# A nanobody against a glucitol/sorbitol-specific EIIA component

The target is the glucitol/sorbitol-specific EIIA component of the phosphotransferase system (PTS) from Actinomycetes: MATVLWESEVTGVGADAGDLLEGGVLILFGEPVPDALAEVSVVHRLGGDDAVGASPEIAPGDEVHLAADVFTIDEVGEIANRNLADLGHIVVYVNSPDQALLPGAVKATGSDLAAPSVGDTISFVRP

The starting binder is a nanobody: EVQLVESGGGLVQPGGSLRLSCAASGRTKIVLFDGWFRQAPGKGRELVASISTILGRTYYPDSVEGRFTISRDNAKRMVYLQMNSLRAEDTAVYYCAAERVTKGRPILQYWGQGTQVTVSS

Folding the sequences together gives this model.
Amino acid sequence: MATVLWESEVTGVGADAGDLLEGGVLILFGEPVPDALAEVSVVHRLGGDDAVGASPEIAPGDEVHLAADVFTIDEVGEIANRNLADLGHIVVYVNSPDQALLPGAVKATGSDLAAPSVGDTISFVRP
Amino acid sequence: EVQLVESGGGLVQPGGSLRLSCAASGRTKIVLFDGWFRQAPGKGRELVASISTILGRTYYPDSVEGRFTISRDNAKRMVYLQMNSLRAEDTAVYYCAAERVTKGRPILQYWGQGTQVTVSS
Repeated sequence: MATVLWESEVTGVGADAGDLLEGGVLILFGEPVPDALAEVSVVHRLGGDDAVGASPEIAPGDEVHLAADVFTIDEVGEIANRNLADLGHIVVYVNSPDQALLPGAVKATGSDLAAPSVGDTISFVRP
Repeated sequence: EVQLVESGGGLVQPGGSLRLSCAASGRTKIVLFDGWFRQAPGKGRELVASISTILGRTYYPDSVEGRFTISRDNAKRMVYLQMNSLRAEDTAVYYCAAERVTKGRPILQYWGQGTQVTVSS
């Protein structure tokens, strides 16, 4: 039985986020977001006090769901869960096996990243 | 291209102090993360301090909390690690690392070459 660990709704896609997504990098940031970060991020809003996953515990083997696209998490940085909880912020590197893991990031494998639309769901899921 | 260069390593007696510096060069659109890692012989690389650019929030693992302090001087493009009350187990190569967005590049991660810290009587 799959468990949704964290879930949010896309409210914006920064003007420069598309180039990063094409390069396999997704930067998530929850509202409120500084303008400079919004330009490079997929911006989202959690669903208030009843939001799923206010304290996420994402681990290797879990999945990132970006709309209908699914990516398997291979490695989780030491402060990724805290940043996601506190700021809605995480950096996801997709299909980059030679990339070092930095503390606020996860590394994942799947199809190529594509820009989501406003209103799409982003979630972390334990399959 | 972003380059990171560490300095300030050396030999110090137990209980002593050192200050490491990390000079950043190159054009950066935004800084997401600055941090210090260390690697002792035969061990994996471990995080010893980090600072989030957005909130200035710092993180330290238990092994160094209260003894190490990370700080940043944005005007000088410097990141520092103040290490106090040094112990033999702090002996390692210390690396600065950064996660930075640069124009036109999908590569975000940058690492210095390392500076040796040796704590010995």

The site combines hydrophobic strand residues (V25, I27, F29, V91, Y93), helices bearing both nonpolar and charged groups (D16 to L20, A36 to V40, R82 to L87), and loops including I79, H89 and Q99 to G104. Numbering is sequential along each chain, without an antibody scheme. All structures and binding effects here are predicted by computation, and none is measured.

Each step mutates the running best and is compared with it. Mutated residues always belong to the binder.

## The central strands and their surroundings

Step 1 combines L32→M in CDR1 with S52→E in CDR2. L32 only grazes the target's I27, L37 and V91, and S52 has no steady contact. The pair is predicted to strengthen binding and becomes the running best. M32 packs against target I27, perhaps helped by its flexibility, while E52 has no steady partner in this model. Neither mutation can be credited alone.

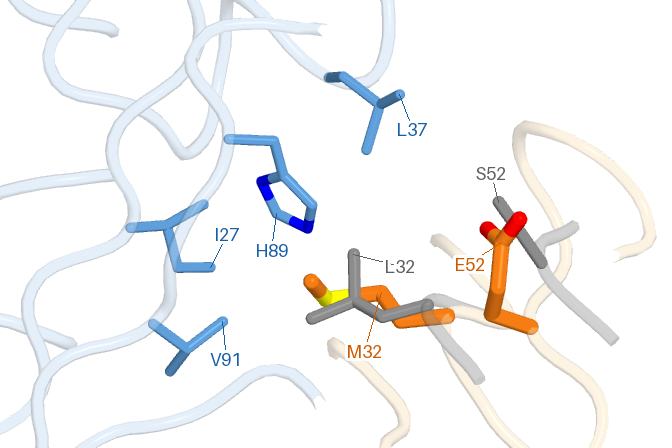
L32→M and S52→E with target I27, L37, H89 and V91; old side chains are gray, new ones orange and target residues blue. Each close-up shows one of several predicted models, with close polar atoms joined by dashes; the discussion ignores those that don't recur across predictions.

Step 2 makes L108→P in CDR3, where leucine rests on target V25 and I27. The predicted effect is neutral, so leucine stays. Proline keeps V25 and exchanges I27 for Y93, apparently trading one nonpolar contact for a comparable one.

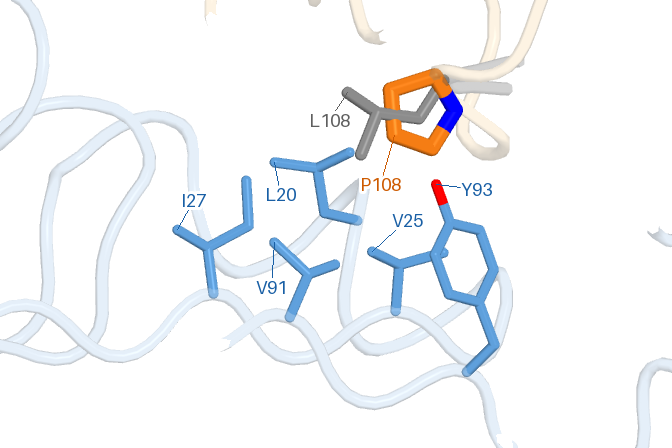
L108→P with target L20, V25, I27, V91 and Y93.

## CDR2 and the surface around the R82–L87 helix

In step 3, L55→I alters a residue that packs on target L87. The mutation is predicted to be beneficial and is carried forward. Isoleucine adds the target's F29 and H89, and the binder's E52 now hydrogen-bonds to target N83. Branching nearer the backbone probably fits this recess better.

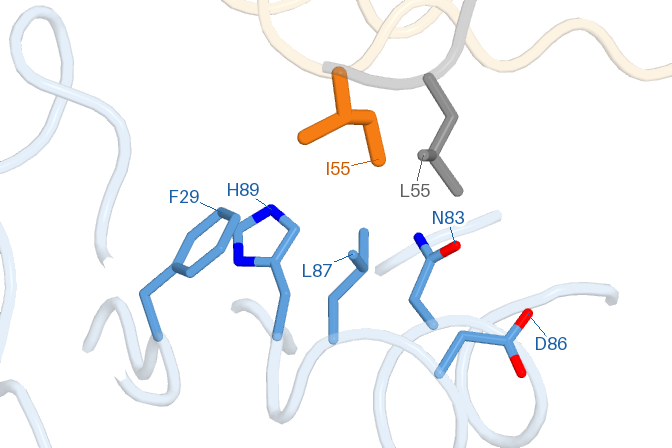
L55→I with target F29, N83, D86, L87 and H89.

Step 4 pairs K29→R with R57→K. The binder's K29 forms salt bridges with target D16 and E39, while R57 hydrogen-bonds to N83 and both packs and pairs with D86. The predicted effect is strongly negative, and both are discarded. The salt bridges survive, but K57 loses the N83 bond and the packing. Lysine may be unable to replace arginine's broad guanidinium group, although K29→R could also contribute.

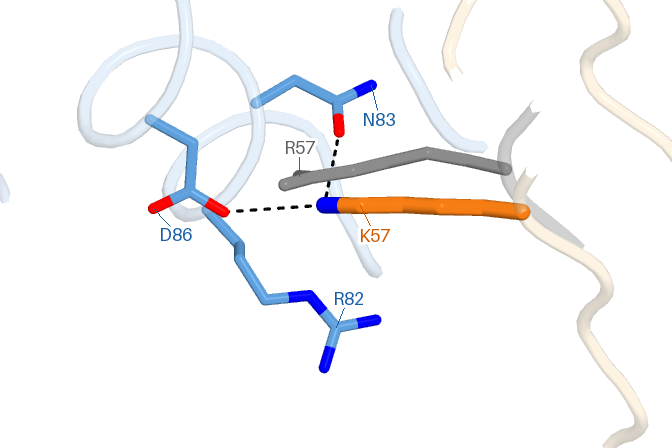
R57→K with target R82, N83 and D86.

Step 5 tries Y59→V, replacing a ring that lies against target E78 and I79. This is predicted to weaken binding greatly, so tyrosine remains. Valine touches the same residues, and the contacts alone explain little. It probably covers less surface, and CDR2 seems to shift, since binder E52 loses its bond to target N83.

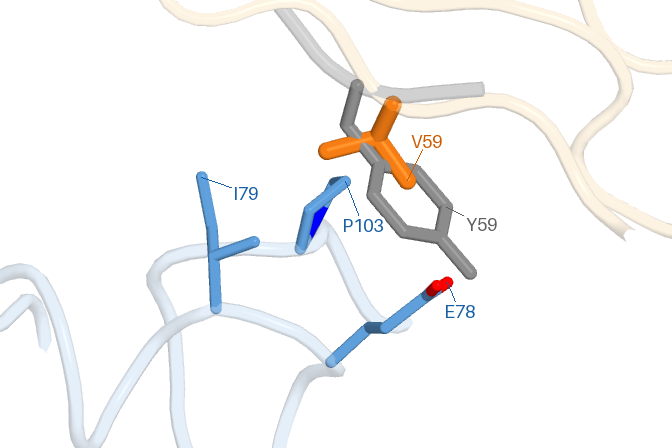
Y59→V with target E78, I79 and P103.

Step 6 makes R57→H alone, at the arginine that engages target N83 and D86. It is predicted to be deleterious and is dropped. Histidine keeps a hydrogen bond to N83 and packs on L87, but loses D86. Being shorter and mostly uncharged, it likely cannot make up for the salt bridge.

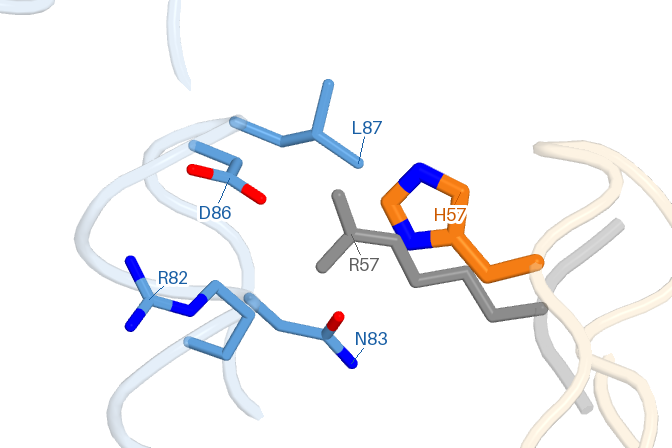
R57→H with target R82, N83, D86 and L87.

## CDR3 and the neighboring loop contacts

Step 7 introduces V101→I and I107→L. In the running best V101 has no steady contact, and I107 sits on target L20 and V25. Binding is predicted to strengthen, and both mutations are kept. I101 reaches target V40, while L107 holds V25 and trades L20 for Y93. The added carbon at 101 may close a gap, though the two effects are not separated.

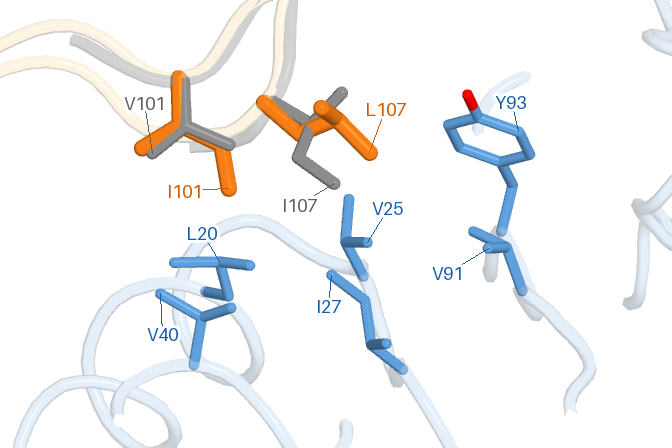
V101→I and I107→L with target L20, V25, I27, V40, V91 and Y93.

Step 8 combines F33→Y with Y59→Q. F33 packs on target L102 and P103, and Y59 now spans E78, I79 and P103. The pair is predicted to be strongly deleterious and is rejected. Y33 preserves its contacts, whereas Q59 retains only I79. Losing the ring at 59 is the likelier cause, given step 5, but the new hydroxyl at 33 may matter too.

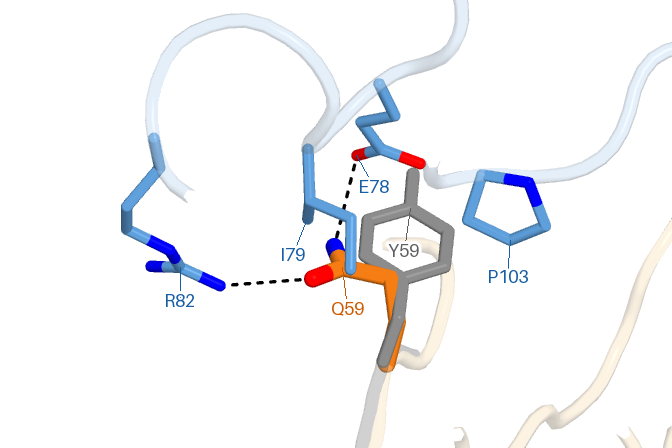
Y59→Q with target E78, I79, R82 and P103.

Step 9 makes R105→L and P106→I, at positions without steady target contacts. The predicted effect is positive, and this becomes the running best. L105 lies against target D16 and D19, I106 brushes L20, and binder I101 gains packing on L20. Leucine replacing arginine beside two aspartates is a surprising gain, but the arginine had no steady salt bridge to lose. Added packing, or a loop reshaped without its proline, may be responsible.

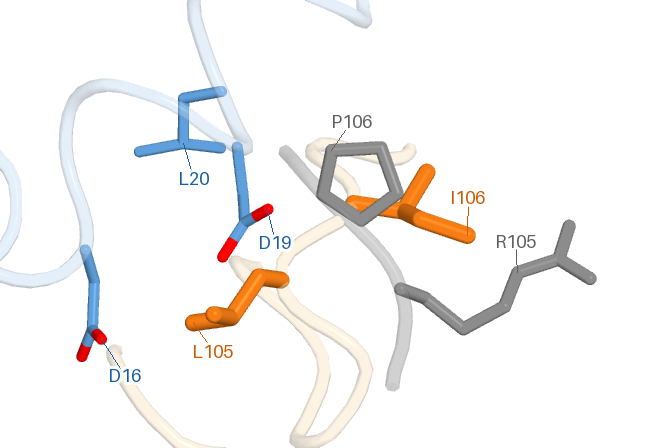
R105→L and P106→I with target D16, D19 and L20.

## CDR1 and CDR2 across the middle of the site

Step 10 joins I30→T to S50→G. I30 packs on target V40, and S50 only skims P103. The pair is predicted to be neutral and is not adopted. T30 lightly touches target A36, L37 and V40, and G50 has no steady contact. These positions seem to contribute little, unless their effects cancel.

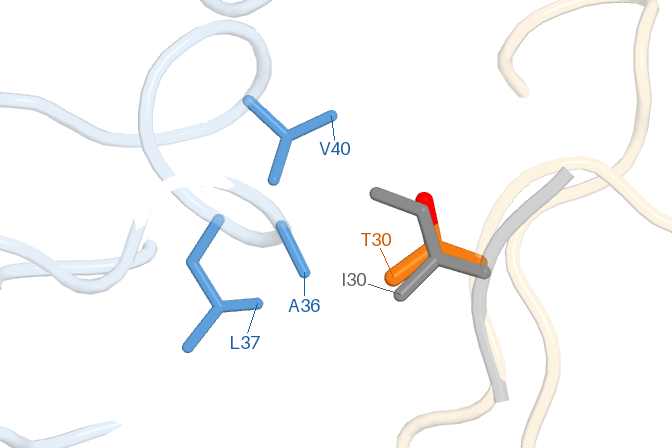
I30→T with target A36, L37 and V40.

Step 11 tries E52→Y with L107→V. E52 now hydrogen-bonds to target N83 and the G104 backbone, and L107 rests on V25. A large weakening of binding is predicted, so neither is kept. Y52 loses both bonds and merely grazes its surroundings, while V107 packs on V25 and Y93. The likelier culprit is the bulky ring replacing a well-placed hydrogen-bond acceptor.

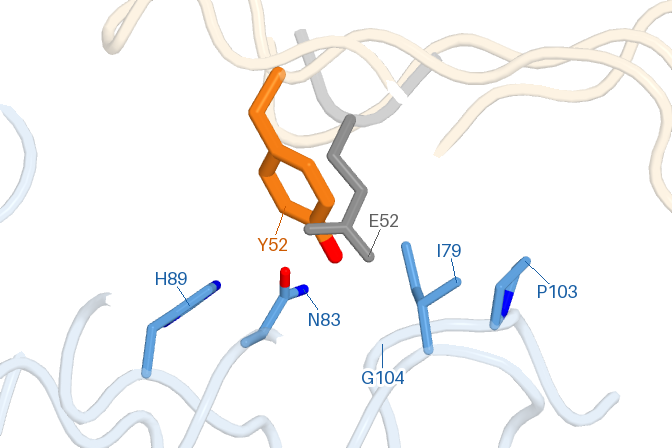
E52→Y with target I79, N83, H89, P103 and G104.

Step 12 makes S50→A and Y59→N, changing the serine near target P103 and the ring over E78, I79 and P103. The predicted effect is negative, and the running best stands. A50 hardly touches I79. N59 keeps I79 and hydrogen-bonds to target R82, but that bond apparently does not repay the lost aromatic surface.

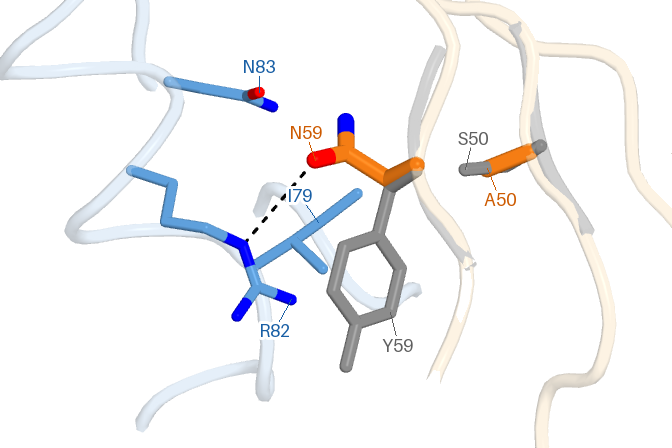
Y59→N and S50→A with target I79, R82 and N83, with the old binder superimposed on the new pose.

Step 13 pairs M32→Y with Q109→L. M32 packs on target L37, while Q109 lies against Q99 and A100 and hydrogen-bonds to the A100 backbone. Together they are predicted to weaken binding and are set aside. Y32 adds packing on target H89 and V91 and a hydrogen bond to H89, but binder I55 loses H89. L109 cannot make the backbone bond and barely meets the loop. Either loss could outweigh the tyrosine's gains.

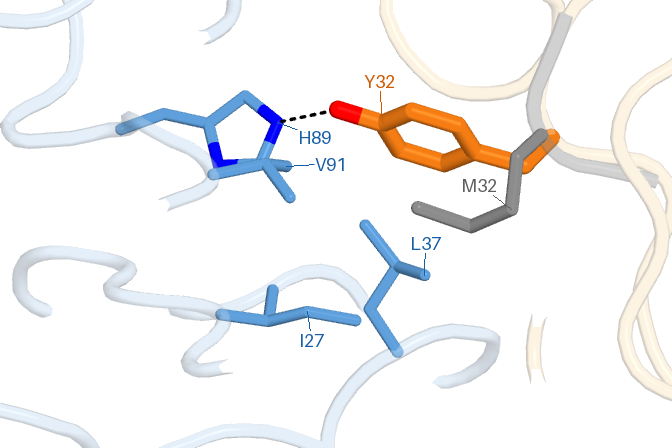
M32→Y with target I27, L37, H89 and V91.

Step 14 introduces Y59→F and L105→F. Y59 covers target E78, I79 and P103, and L105 touches D16 and D19. Predicted binding is essentially unchanged, so the running best stays. F59 retains all the tyrosine's partners, and F105 adds V40. Compared with the other replacements at 59, this suggests that the ring matters more than its hydroxyl.

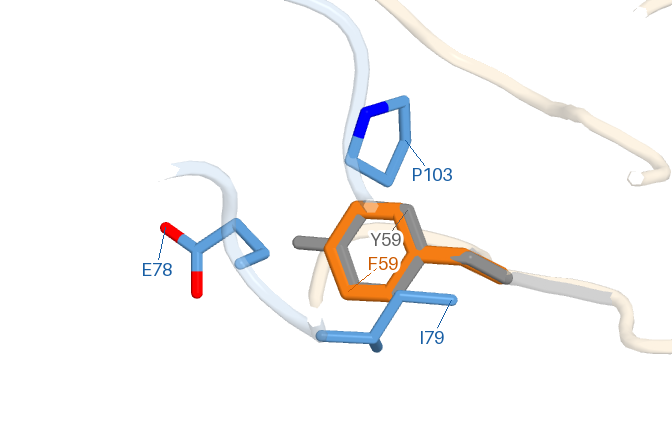
Y59→F with target E78, I79 and P103.

Step 15 makes I54→H, where isoleucine nestles against target P34, A36 and L37. The mutation is predicted to be deleterious and is not retained. Histidine keeps L37 and hydrogen-bonds to H89 but gives up P34 and A36. This nonpolar patch probably suits an aliphatic side chain better than a polar ring.

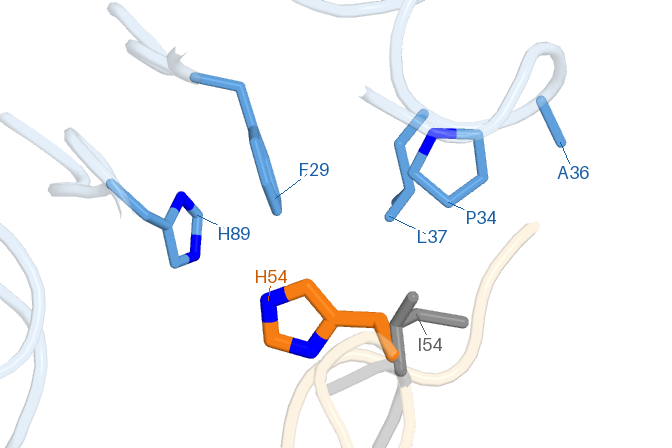
I54→H with target F29, P34, A36, L37 and H89.

Step 16 applies I55→L to the residue packed on target F29, L87 and H89. The predicted effect is negative, and isoleucine stays. Leucine keeps F29 but leaves L87 and H89 for P34 and L37, while binder I54 loses P34 and A36. As in step 3, shape seems decisive, since the two side chains are isomers.

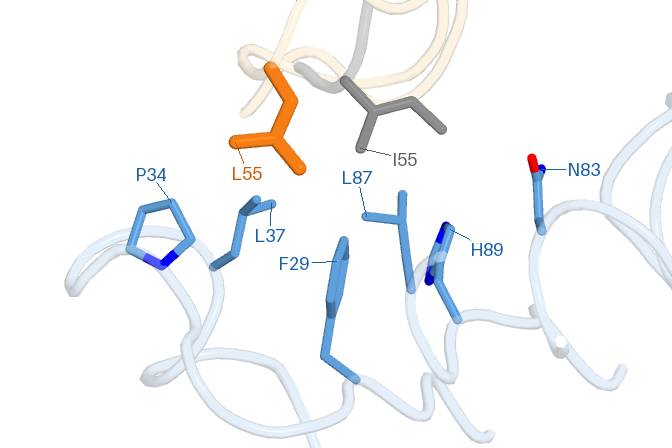
I55→L with target F29, P34, L37, N83, L87 and H89.

## The polar contacts of CDR2 and CDR3

Step 17 combines R57→N with Y59→K. R57 engages target I79, N83 and D86, and Y59 covers E78, I79 and P103. Binding is predicted to weaken sharply, and both are discarded. N57 touches only L87, while K59 packs on I79 and R82 and takes over the salt bridge to D86. Relocating the charge apparently cannot replace the arginine's hydrogen bond and the ring's packing.

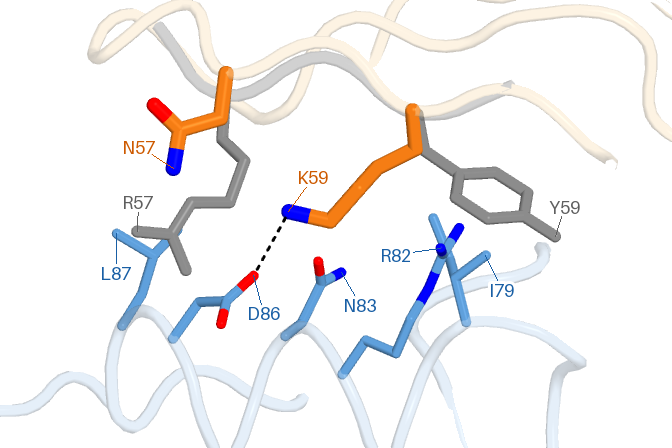
Y59→K and R57→N with target I79, R82, N83, D86 and L87, with the old binder superimposed on the new pose.

Step 18 makes E99→Y and I106→F. The binder's E99 hydrogen-bonds to the target's Y93 and Q99 and packs on Y93 and L102, while I106 only brushes L20. The pair is predicted to be strongly deleterious and is dropped. Y99 keeps only L102, and F106 remains marginal. The lost glutamate hydrogen bonds are the most plausible cause, though that mutation is not tried alone.

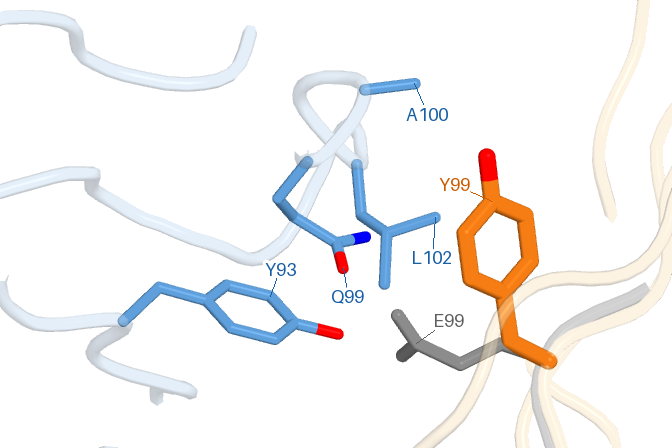
E99→Y with target Y93, Q99, A100 and L102.

## What the target wants from a binder

The best design comes from step 9 and carries L32→M, S52→E, L55→I, V101→I, R105→L, P106→I and I107→L. It has a confidently modelled interface and is predicted to bind far better than the start.

Its sequence is: EVQLVESGGGLVQPGGSLRLSCAASGRTKIVMFDGWFRQAPGKGRELVASIETIIGRTYYPDSVEGRFTISRDNAKRMVYLQMNSLRAEDTAVYYCAAERITKGLILLQYWGQGTQVTVSS

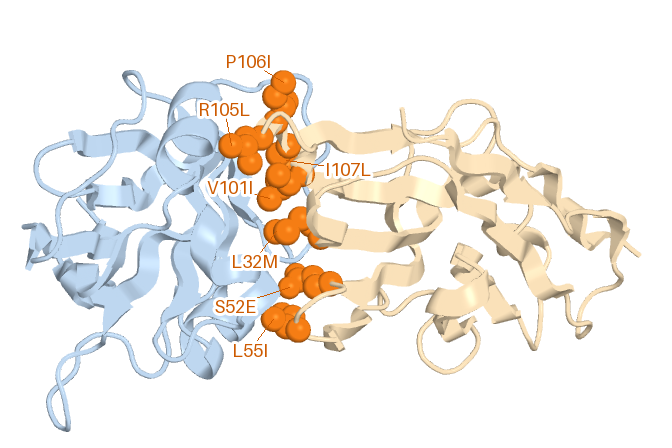
The final complex, with the target pale blue, the binder pale orange and side chains that differ from the start as orange spheres.

The clearest predicted preferences lie in CDR2. They favor isoleucine at 54 against target P34, A36 and L37, isoleucine at 55 against F29, L87 and H89, arginine at 57 for N83 and D86, and an aromatic ring at 59 over E78, I79 and P103.

With less certainty, because the mutations come in pairs, the predictions favor keeping the binder's hydrogen-bonding residues: E52 for target N83 and G104, E99 for Y93 and Q99, and Q109 for the A100 backbone. They also favor nonpolar side chains at 32, 101 and 105 to 107, covering the target's L37, V40, L20 and V25 and the surface by D16 and D19. Binder positions 30, 50 and 108 appear more tolerant.

The predictions argue against removing the ring at 59, shortening the arginine at 57, or replacing either glutamate with tyrosine. A new hydrogen bond or salt bridge is not expected to help here if it costs established packing.